Interviewer: The target is a bacterial CRM domain-containing protein: MDLTGKQRRHLRALGHHLDPVVQLGKAGLTDGVVAAVDAALERHELVKVRLGTECPDELDDVADTLSERLRAAVAQTLGRTILLYRRHPKEPKIKLPAGS

The starting nanobody, numbered sequentially along its chain, is: EVQLQASGGGFVQPGGSLRLSCAASGYTSTFAFMGWFRQAPGKEREFVSAIRWRGSGRTYYADSVKGRFTISRDNSKNTVYLQMNSLRAEDTATYYCAPVFRLSGSMVPSGYDYWGQGTQVTVSS

Here is the predicted structure of the unmutated complex.
């Protein structure tokens, strides 16, 4: 799922004030975390995930895995957070700017 | 439709070397890692090595192969390589390539639909 630069900037602005819906701890990225992020994406389309300081996984590995597993776009990685977007196929809530 | 074709196996004496190749065709831009697994008769398929498909080229190895095997990639050819040195009898297995992600501290295959027939490596005197 690819986003234009304009779309990424829009999502980052919307996501700036979001609290993380999930935080990864010592166990890292688990099936439970993947399921929680999936449910959050289905409900909200734009979600923030945080890797806690004890998380052994690398940020870019987690972002790429979540993107692949959940068919979600990574709108931003910043510090130890990942902003993920997935458009709901039937009831989209977030309007993205037209691409160019 | 993604297809993966592993090749380069053969018969080799202990201490010998082989280089495996895994050529990918189709749309691979969403893969996090590409990796190698192996399965000996009567045993479960086990992780061997993985490399990030894009970006940093970060690699992971099973403890049993560290220092002997080297994974690399050539994205212009959509191909991953496994250089296997100092081969031992316990390395005898069918080797498979697959897209991989990291979950719960382990490297796991993204799905079973990518397993081809693999390539046989036999290490025997």
């Amino acid at each position: 799922m690819d986003l234009t630069g304009k779309q990424r900037r829009h999502l980052r602005a919307l996501g700036h004030h979001l609290d993380p819906v999930v935080q990864l701890g010592k166990a890292g990225l688990t099936d439970g975390v993947v399921a929680a992020v999936d449910a959050a994406l289905e409900r909200h389309e734009l979600v923030k995930v945080r890797l806690g300081t004890e998380c052994p996984d690398e940020l870019d590995d987690v972002a790429d895995t979540l993107s692949e597993r959940l068919r979600a776009a990574v709108a931003q990685t910043l510090g130890r957070t990942i902003l993920l977007y997935r458009r709901h196929p039937k009831e989209p809530k977030i309007k993205l700017p037209a691409g160019s | 439709e993604v297809q993966l074709q592993a090749s380069g196996g053969g018969f080799v004496q202990p201490g010998g070397s082989l280089r495996l190749s895994c050529a990918a065709s189709g749309y691979t831009s969403t893969f996090a890692f590409m990796g190698w697994f192996r399965q000996a008769p009567g045993k479960e398929r086990e992780f061997v090595s993985a490399i990030r498909w894009r970006g940093s080229g970060r690699t992971y190895y099973a403890d049993s192969v560290k220092g002997r095997f080297t994974i690399s990639r050539d994205n212009s050819k959509n191909t991953v390589y496994l250089q296997m040195n100092s081969l031992r009898a316990e390395d005898t297995a069918t080797y498979y390539c697959a897209p991989v992600f990291r979950l719960s501290g382990s490297m796991v295959p993204s799905g079973y639909d990518y397993w081809g027939q693999g390539t046989q490596v036999t290490v025997s005197s």

Designer: All structures and binding effects here are computed predictions, not measurements.

Interviewer: The first variant puts A32->S in the binder's CDR1, R58->N in CDR2 and L103->H in CDR3. What happens?

Designer: It is less likely to bind, by the model. Neither it nor the starting design settles into a reliable pose, so contacts cannot explain the difference. The start remains the incumbent, the best design so far.

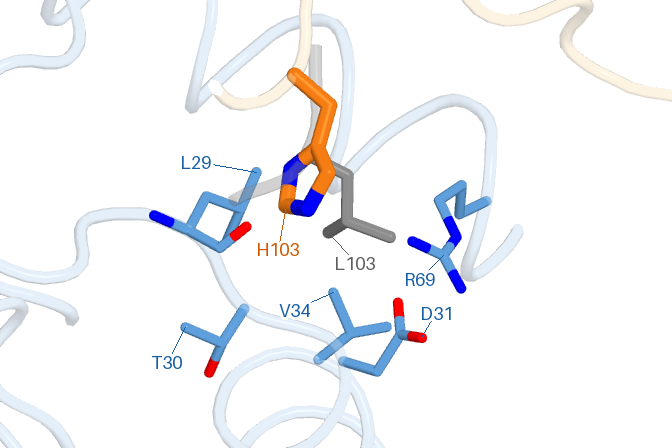
L103->H is shown with target L29, T30 and V34, with the old side chain gray, the new one orange and target residues blue. Only one of the repeated predictions is pictured each time, with dashes for its possible hydrogen bonds; a bond that most other predictions lack is treated as absent in the text.

Interviewer: What about F31->I in CDR1 with S104->G in CDR3?

Designer: Predicted binding is essentially unchanged. One replacement trades an aromatic ring for a branched chain and the other frees the backbone, but the placement stays uncertain. The incumbent holds.

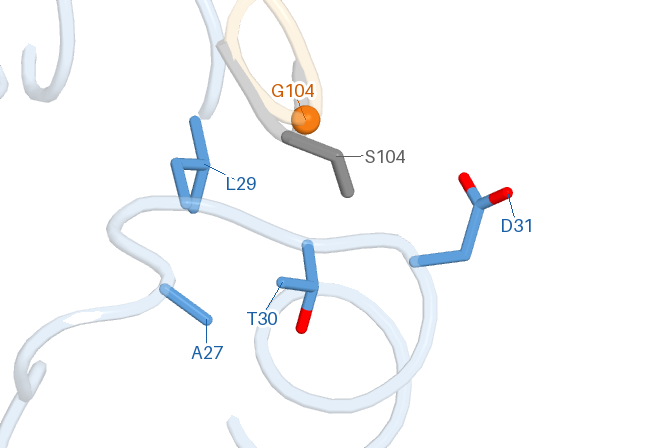
S104->G is shown with target A27, L29, T30 and D31.

Interviewer: And L103->I with Y112->S, both in CDR3?

Designer: The pair is predicted to strengthen binding, and both replacements carry forward. A credible pose emerges, with the binder's I103 resting against L29 and T30 in a target loop, while S112 makes no lasting contact. Isoleucine branches closer to the backbone than leucine and may fit that nonpolar surface better, though losing the tyrosine could matter too.

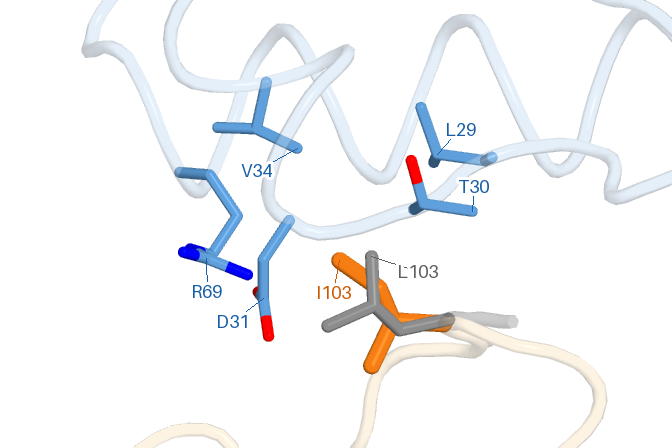
L103->I is shown with target L29, T30 and V34.

Interviewer: On that new incumbent, how does S29->G in CDR1 fare with S104->G?

Designer: Predicted binding is much weaker, with no dependable pose. In the incumbent, the binder's S29 only grazes target D2, and S104 forms a backbone-to-backbone hydrogen bond with target L29. Glycine can still make such a bond, so its loss is not a simple matter of missing atoms. Added flexibility in both loops might be responsible.

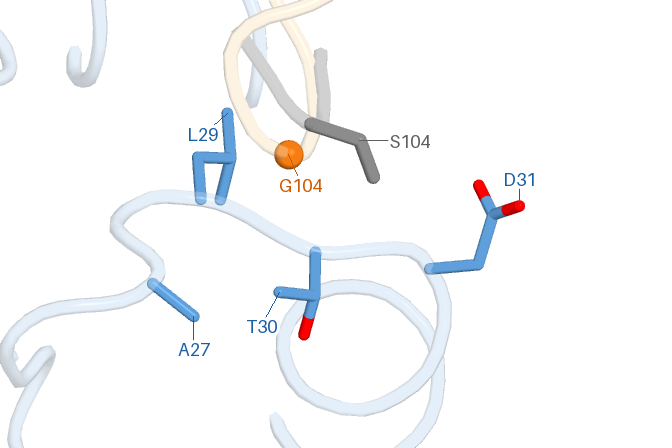
S104->G is shown with target A27, L29, T30 and D31.

Interviewer: Next come S29->T and F31->L in CDR1, with R54->L in CDR2.

Designer: This variant is far less likely to bind, by the model, and its placement becomes uncertain. The binder's S29 and F31 merely brush target D2 and E68, respectively, whereas R54 has a salt bridge with D64 on a target helix. Leucine cannot pair with that negative charge, a plausible cost, although the replacements are not separated.

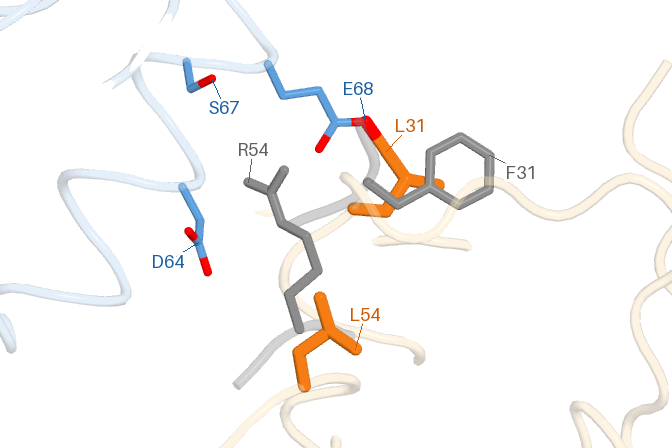
F31->L and R54->L are shown with target D64, S67 and E68.

Interviewer: What if R54->T comes with F101->L in CDR3?

Designer: That is predicted to weaken binding sharply, leaving no clear pose. Threonine also gives up the salt bridge to target D64. The binder's F101 lies against T65 and R69 on the same helix, and leucine lacks its broad, flat ring. Either loss could contribute.

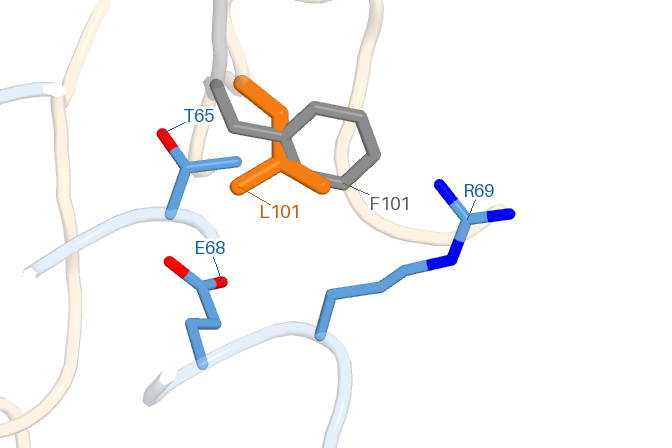
F101->L is shown with target T65, E68 and R69.

Interviewer: How about I103->T and S110->T in CDR3?

Designer: Predicted binding is far weaker, and the binder has no settled position. Threonine keeps the branching of I103 but offers a smaller, more polar surface to target L29 and T30. The binder's S110 hydrogen-bonds to target E68, and although threonine retains a hydroxyl, its extra methyl might disturb the geometry.

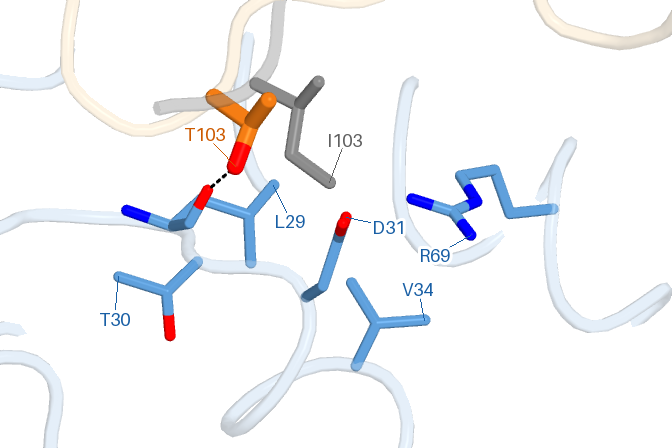
I103->T is shown with target L29, T30 and V34.

Interviewer: What do R52->H in CDR2 and I103->K do?

Designer: They make the design much less likely to bind, by the model, with no trustworthy pose. The binder's R52 lies against target D60 and forms salt bridges with D60, D61 and D64. Histidine is shorter and mostly uncharged, so it probably serves this acidic cluster poorly. Lysine, meanwhile, brings a charge to the spot where I103 meets target L29 and T30.

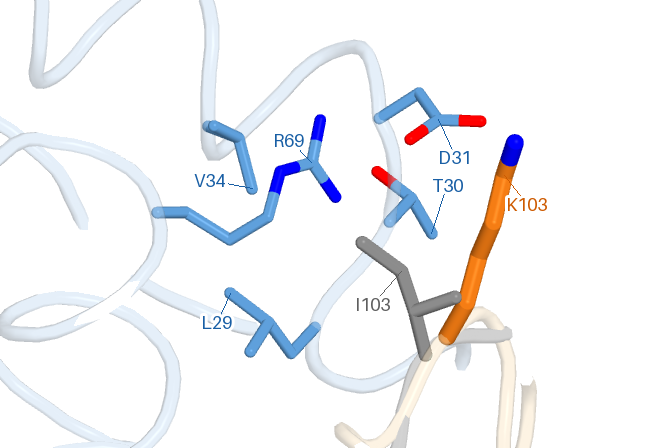
I103->K, from the variant overlaid on the earlier design's pose, is shown with target L29, T30 and V34.

Interviewer: And F33->P in CDR1 together with R52->Y?

Designer: Predicted binding is weaker, and the pose is again unresolved. Proline removes the ring that the binder's F33 sets against target D61, and it restricts the backbone. Tyrosine can donate a hydrogen bond but cannot supply the positive charge of R52. Both replacements affect the same acidic stretch, so I cannot divide the blame.

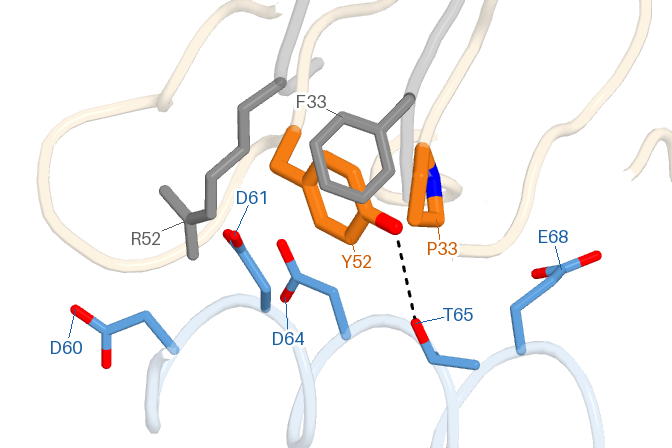
R52->Y and F33->P are shown with target D60, D61 and D64.

Interviewer: Take T30->S and A32->V in the binder's CDR1, along with S104->G.

Designer: Predicted binding is much stronger, and this variant becomes the incumbent. The binder's T30 only skims target M1 and E68, whereas S30 sits against E68. V32 keeps alanine's contact with target D64, though not its backbone hydrogen bond to E68. G104 preserves the backbone bond to target L29.

Elsewhere, the binder's R52 exchanges its packing against target D60 for a hydrogen bond to that residue's backbone. The binder's R54 loses its salt bridge with target D64, and its Y60 loses a hydrogen bond to target D61.

Interviewer: Which replacement accounts for that?

Designer: None is isolated. A smaller serine and a bulkier valine may seat CDR1 better on the helix. S104->G has now accompanied neutral, weaker and stronger predictions, so it cannot be credited alone. The R54 salt bridge is evidently dispensable in this setting.

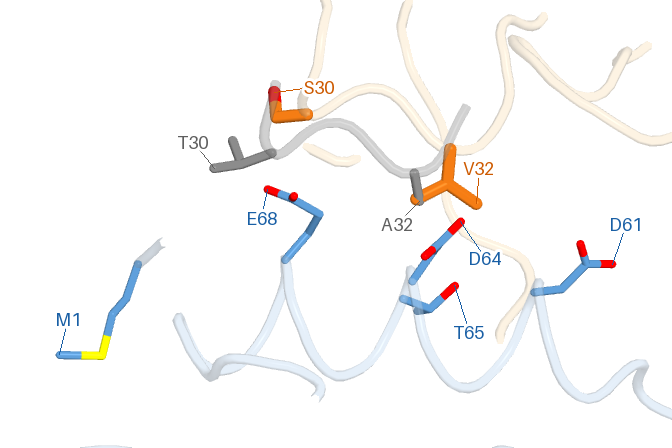
A32->V and T30->S are shown with target M1, D64 and E68.

Interviewer: From there, what comes of S30->G, F33->P and the reversion G104->S?

Designer: The combination is predicted to weaken binding greatly, and no reliable pose survives. It removes the binder side chains that meet target E68 and D61. Serine at 104 supports the backbone bond to target L29 in the previous incumbent, so I suspect the CDR1 replacements more, especially as both variants with P33 lack a clear pose.

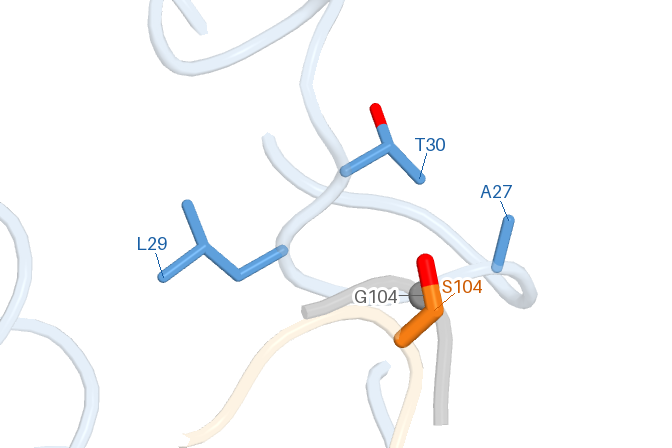
G104->S is shown with target A27, L29 and T30.

Interviewer: What about S29->M, R58->Y and R102->K, one in each CDR?

Designer: By the model, binding is far less likely, and the placement is uncertain. The binder's S29 has only a glancing contact with target E68. R58, however, lies against target E58 and forms salt bridges with D60 and D61, which tyrosine cannot do. R102 pairs with target D57, and lysine keeps its charge but has less reach and fewer hydrogen-bond donors. Poorer charge pairing is a reasonable guess.

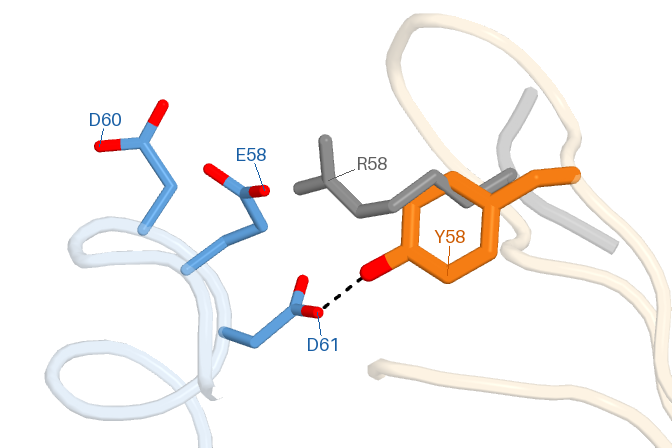
R58->Y is shown with target E58, D60 and D61.

Interviewer: How does the design respond to S30->V, F101->Y and I103->V?

Designer: Predicted binding is much weaker, even though a pose persists. The binder's V30 still meets target E68, and V103 still meets target L29 and T30. Y101 keeps the phenylalanine's contacts with target T65 and R69 but loses the one with E68. Such small differences do not explain so large a drop, though an added hydroxyl at 101 or a shorter chain at 103 might loosen the fit.

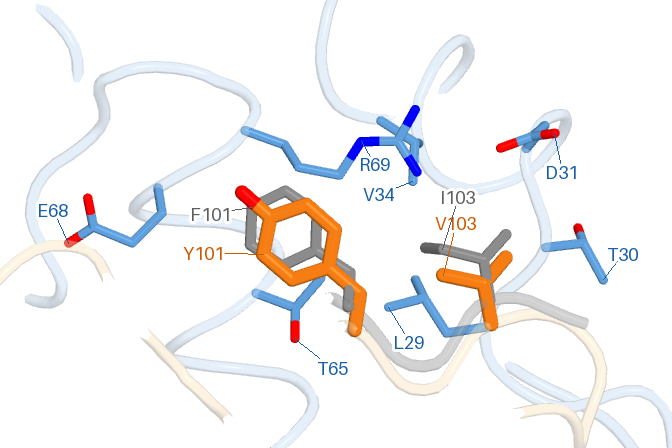
I103->V and F101->Y are shown with target L29, T30, T65, E68 and R69.

Interviewer: And S30->N with I103->F?

Designer: These are predicted to weaken binding substantially. Yet the binder's N30 stays against target E68 and adds a hydrogen bond to it. F103 extends beyond target L29 and T30 to D31, V34 and T65, while the backbones of the binder's G104 and G105 gain hydrogen bonds to target D57. The contacts do not account for the outcome, and touching more of the target need not mean fitting it better.

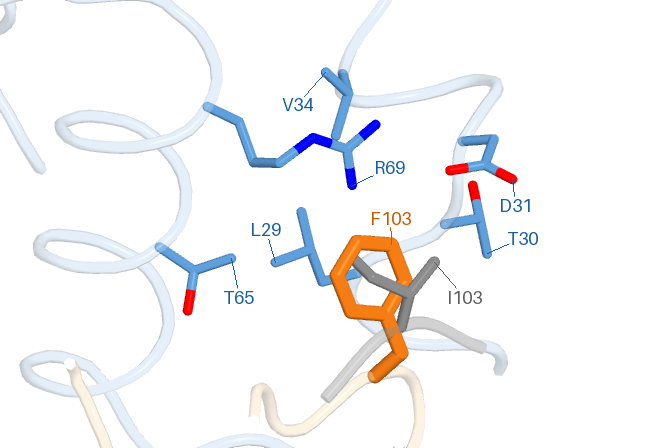
I103->F is shown with target L29, T30, D31, V34 and T65.

Interviewer: What happens with S29->A, R52->I and F101->T?

Designer: The variant is much less likely to bind, by the model, and has no convincing pose. The binder's S29 contributes little contact. Isoleucine, though, can make neither the salt bridges of R52 with target D60, D61 and D64 nor its hydrogen bond to the D60 backbone. Threonine cannot span target T65, E68 and R69 as F101 does. These losses along the helix probably matter most.

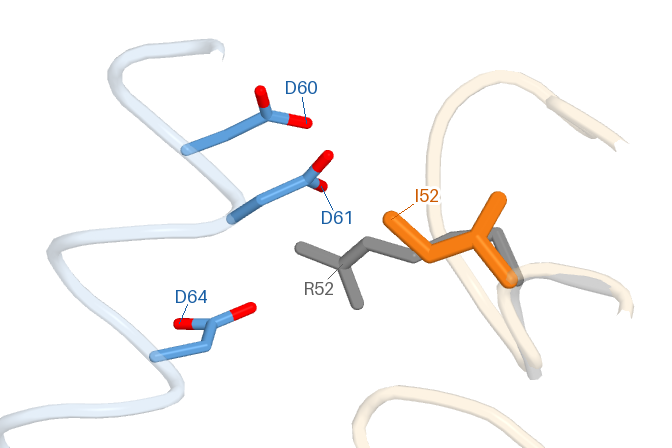
R52->I, from the variant overlaid on the earlier design's pose, is shown with target D60, D61 and D64.

Interviewer: And S30->N combined with F33->Y and I103->V?

Designer: Predicted binding is far weaker. The binder's Y33 stays against target D61 and adds a hydrogen bond, R52 regains its packing with D60, and R54 returns to D64 with packing and a salt bridge. But N30 now hardly reaches target E68, V103 only grazes target L29 and D57, and G104 loses its backbone bond to L29. The gains on the helix may not compensate for a looser hold on the target loop.

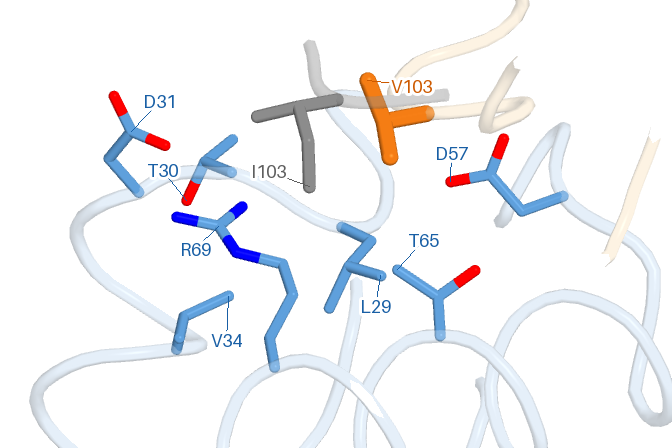
I103->V is shown with target L29, T30 and D57.

Interviewer: Which design comes out best overall?

Designer: The incumbent carrying T30->S, A32->V, L103->I, S104->G and Y112->S. Its predicted binding is much stronger than the start's, although confidence in the modelled interface is only moderate.

Its sequence is: EVQLQASGGGFVQPGGSLRLSCAASGYTSSFVFMGWFRQAPGKEREFVSAIRWRGSGRTYYADSVKGRFTISRDNSKNTVYLQMNSLRAEDTATYYCAPVFRIGGSMVPSGSDYWGQGTQVTVSS

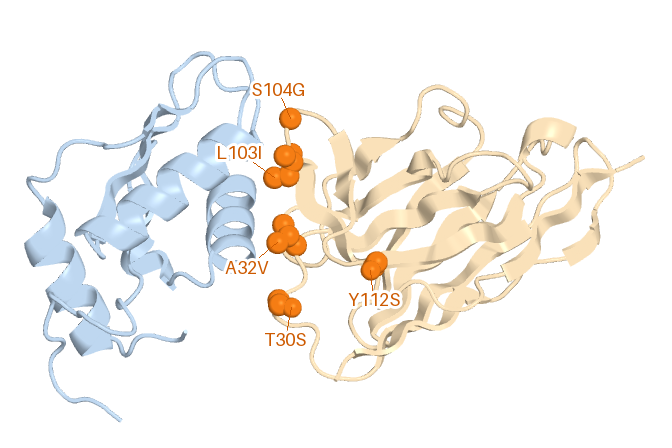
The whole final complex is shown with the target pale blue, the binder pale orange and side chains that differ from the start as orange spheres.

Interviewer: So what does this target want from a binder?

Designer: The predictions favor positive charge facing its acidic patch: binder R52 against target D60, D61 and D64, R58 against target E58, D60 and D61, and R102 against target D57. Along the helix, they favor a small binder serine at 30 beside E68, valine at 32 against D64, and phenylalanines at 33 against D61 and at 101 across T65, E68 and R69. At the target's L29 and T30, they favor a medium-sized nonpolar isoleucine at binder position 103, with G104 hydrogen-bonding backbone to backbone with L29.

They disfavor variants that replace those arginines, put proline at 33, alter the ring at 101, or make 103 polar, charged, smaller or aromatic. Because replacements always come in groups, each preference is an inference, and extra contacts alone do not assure stronger predicted binding.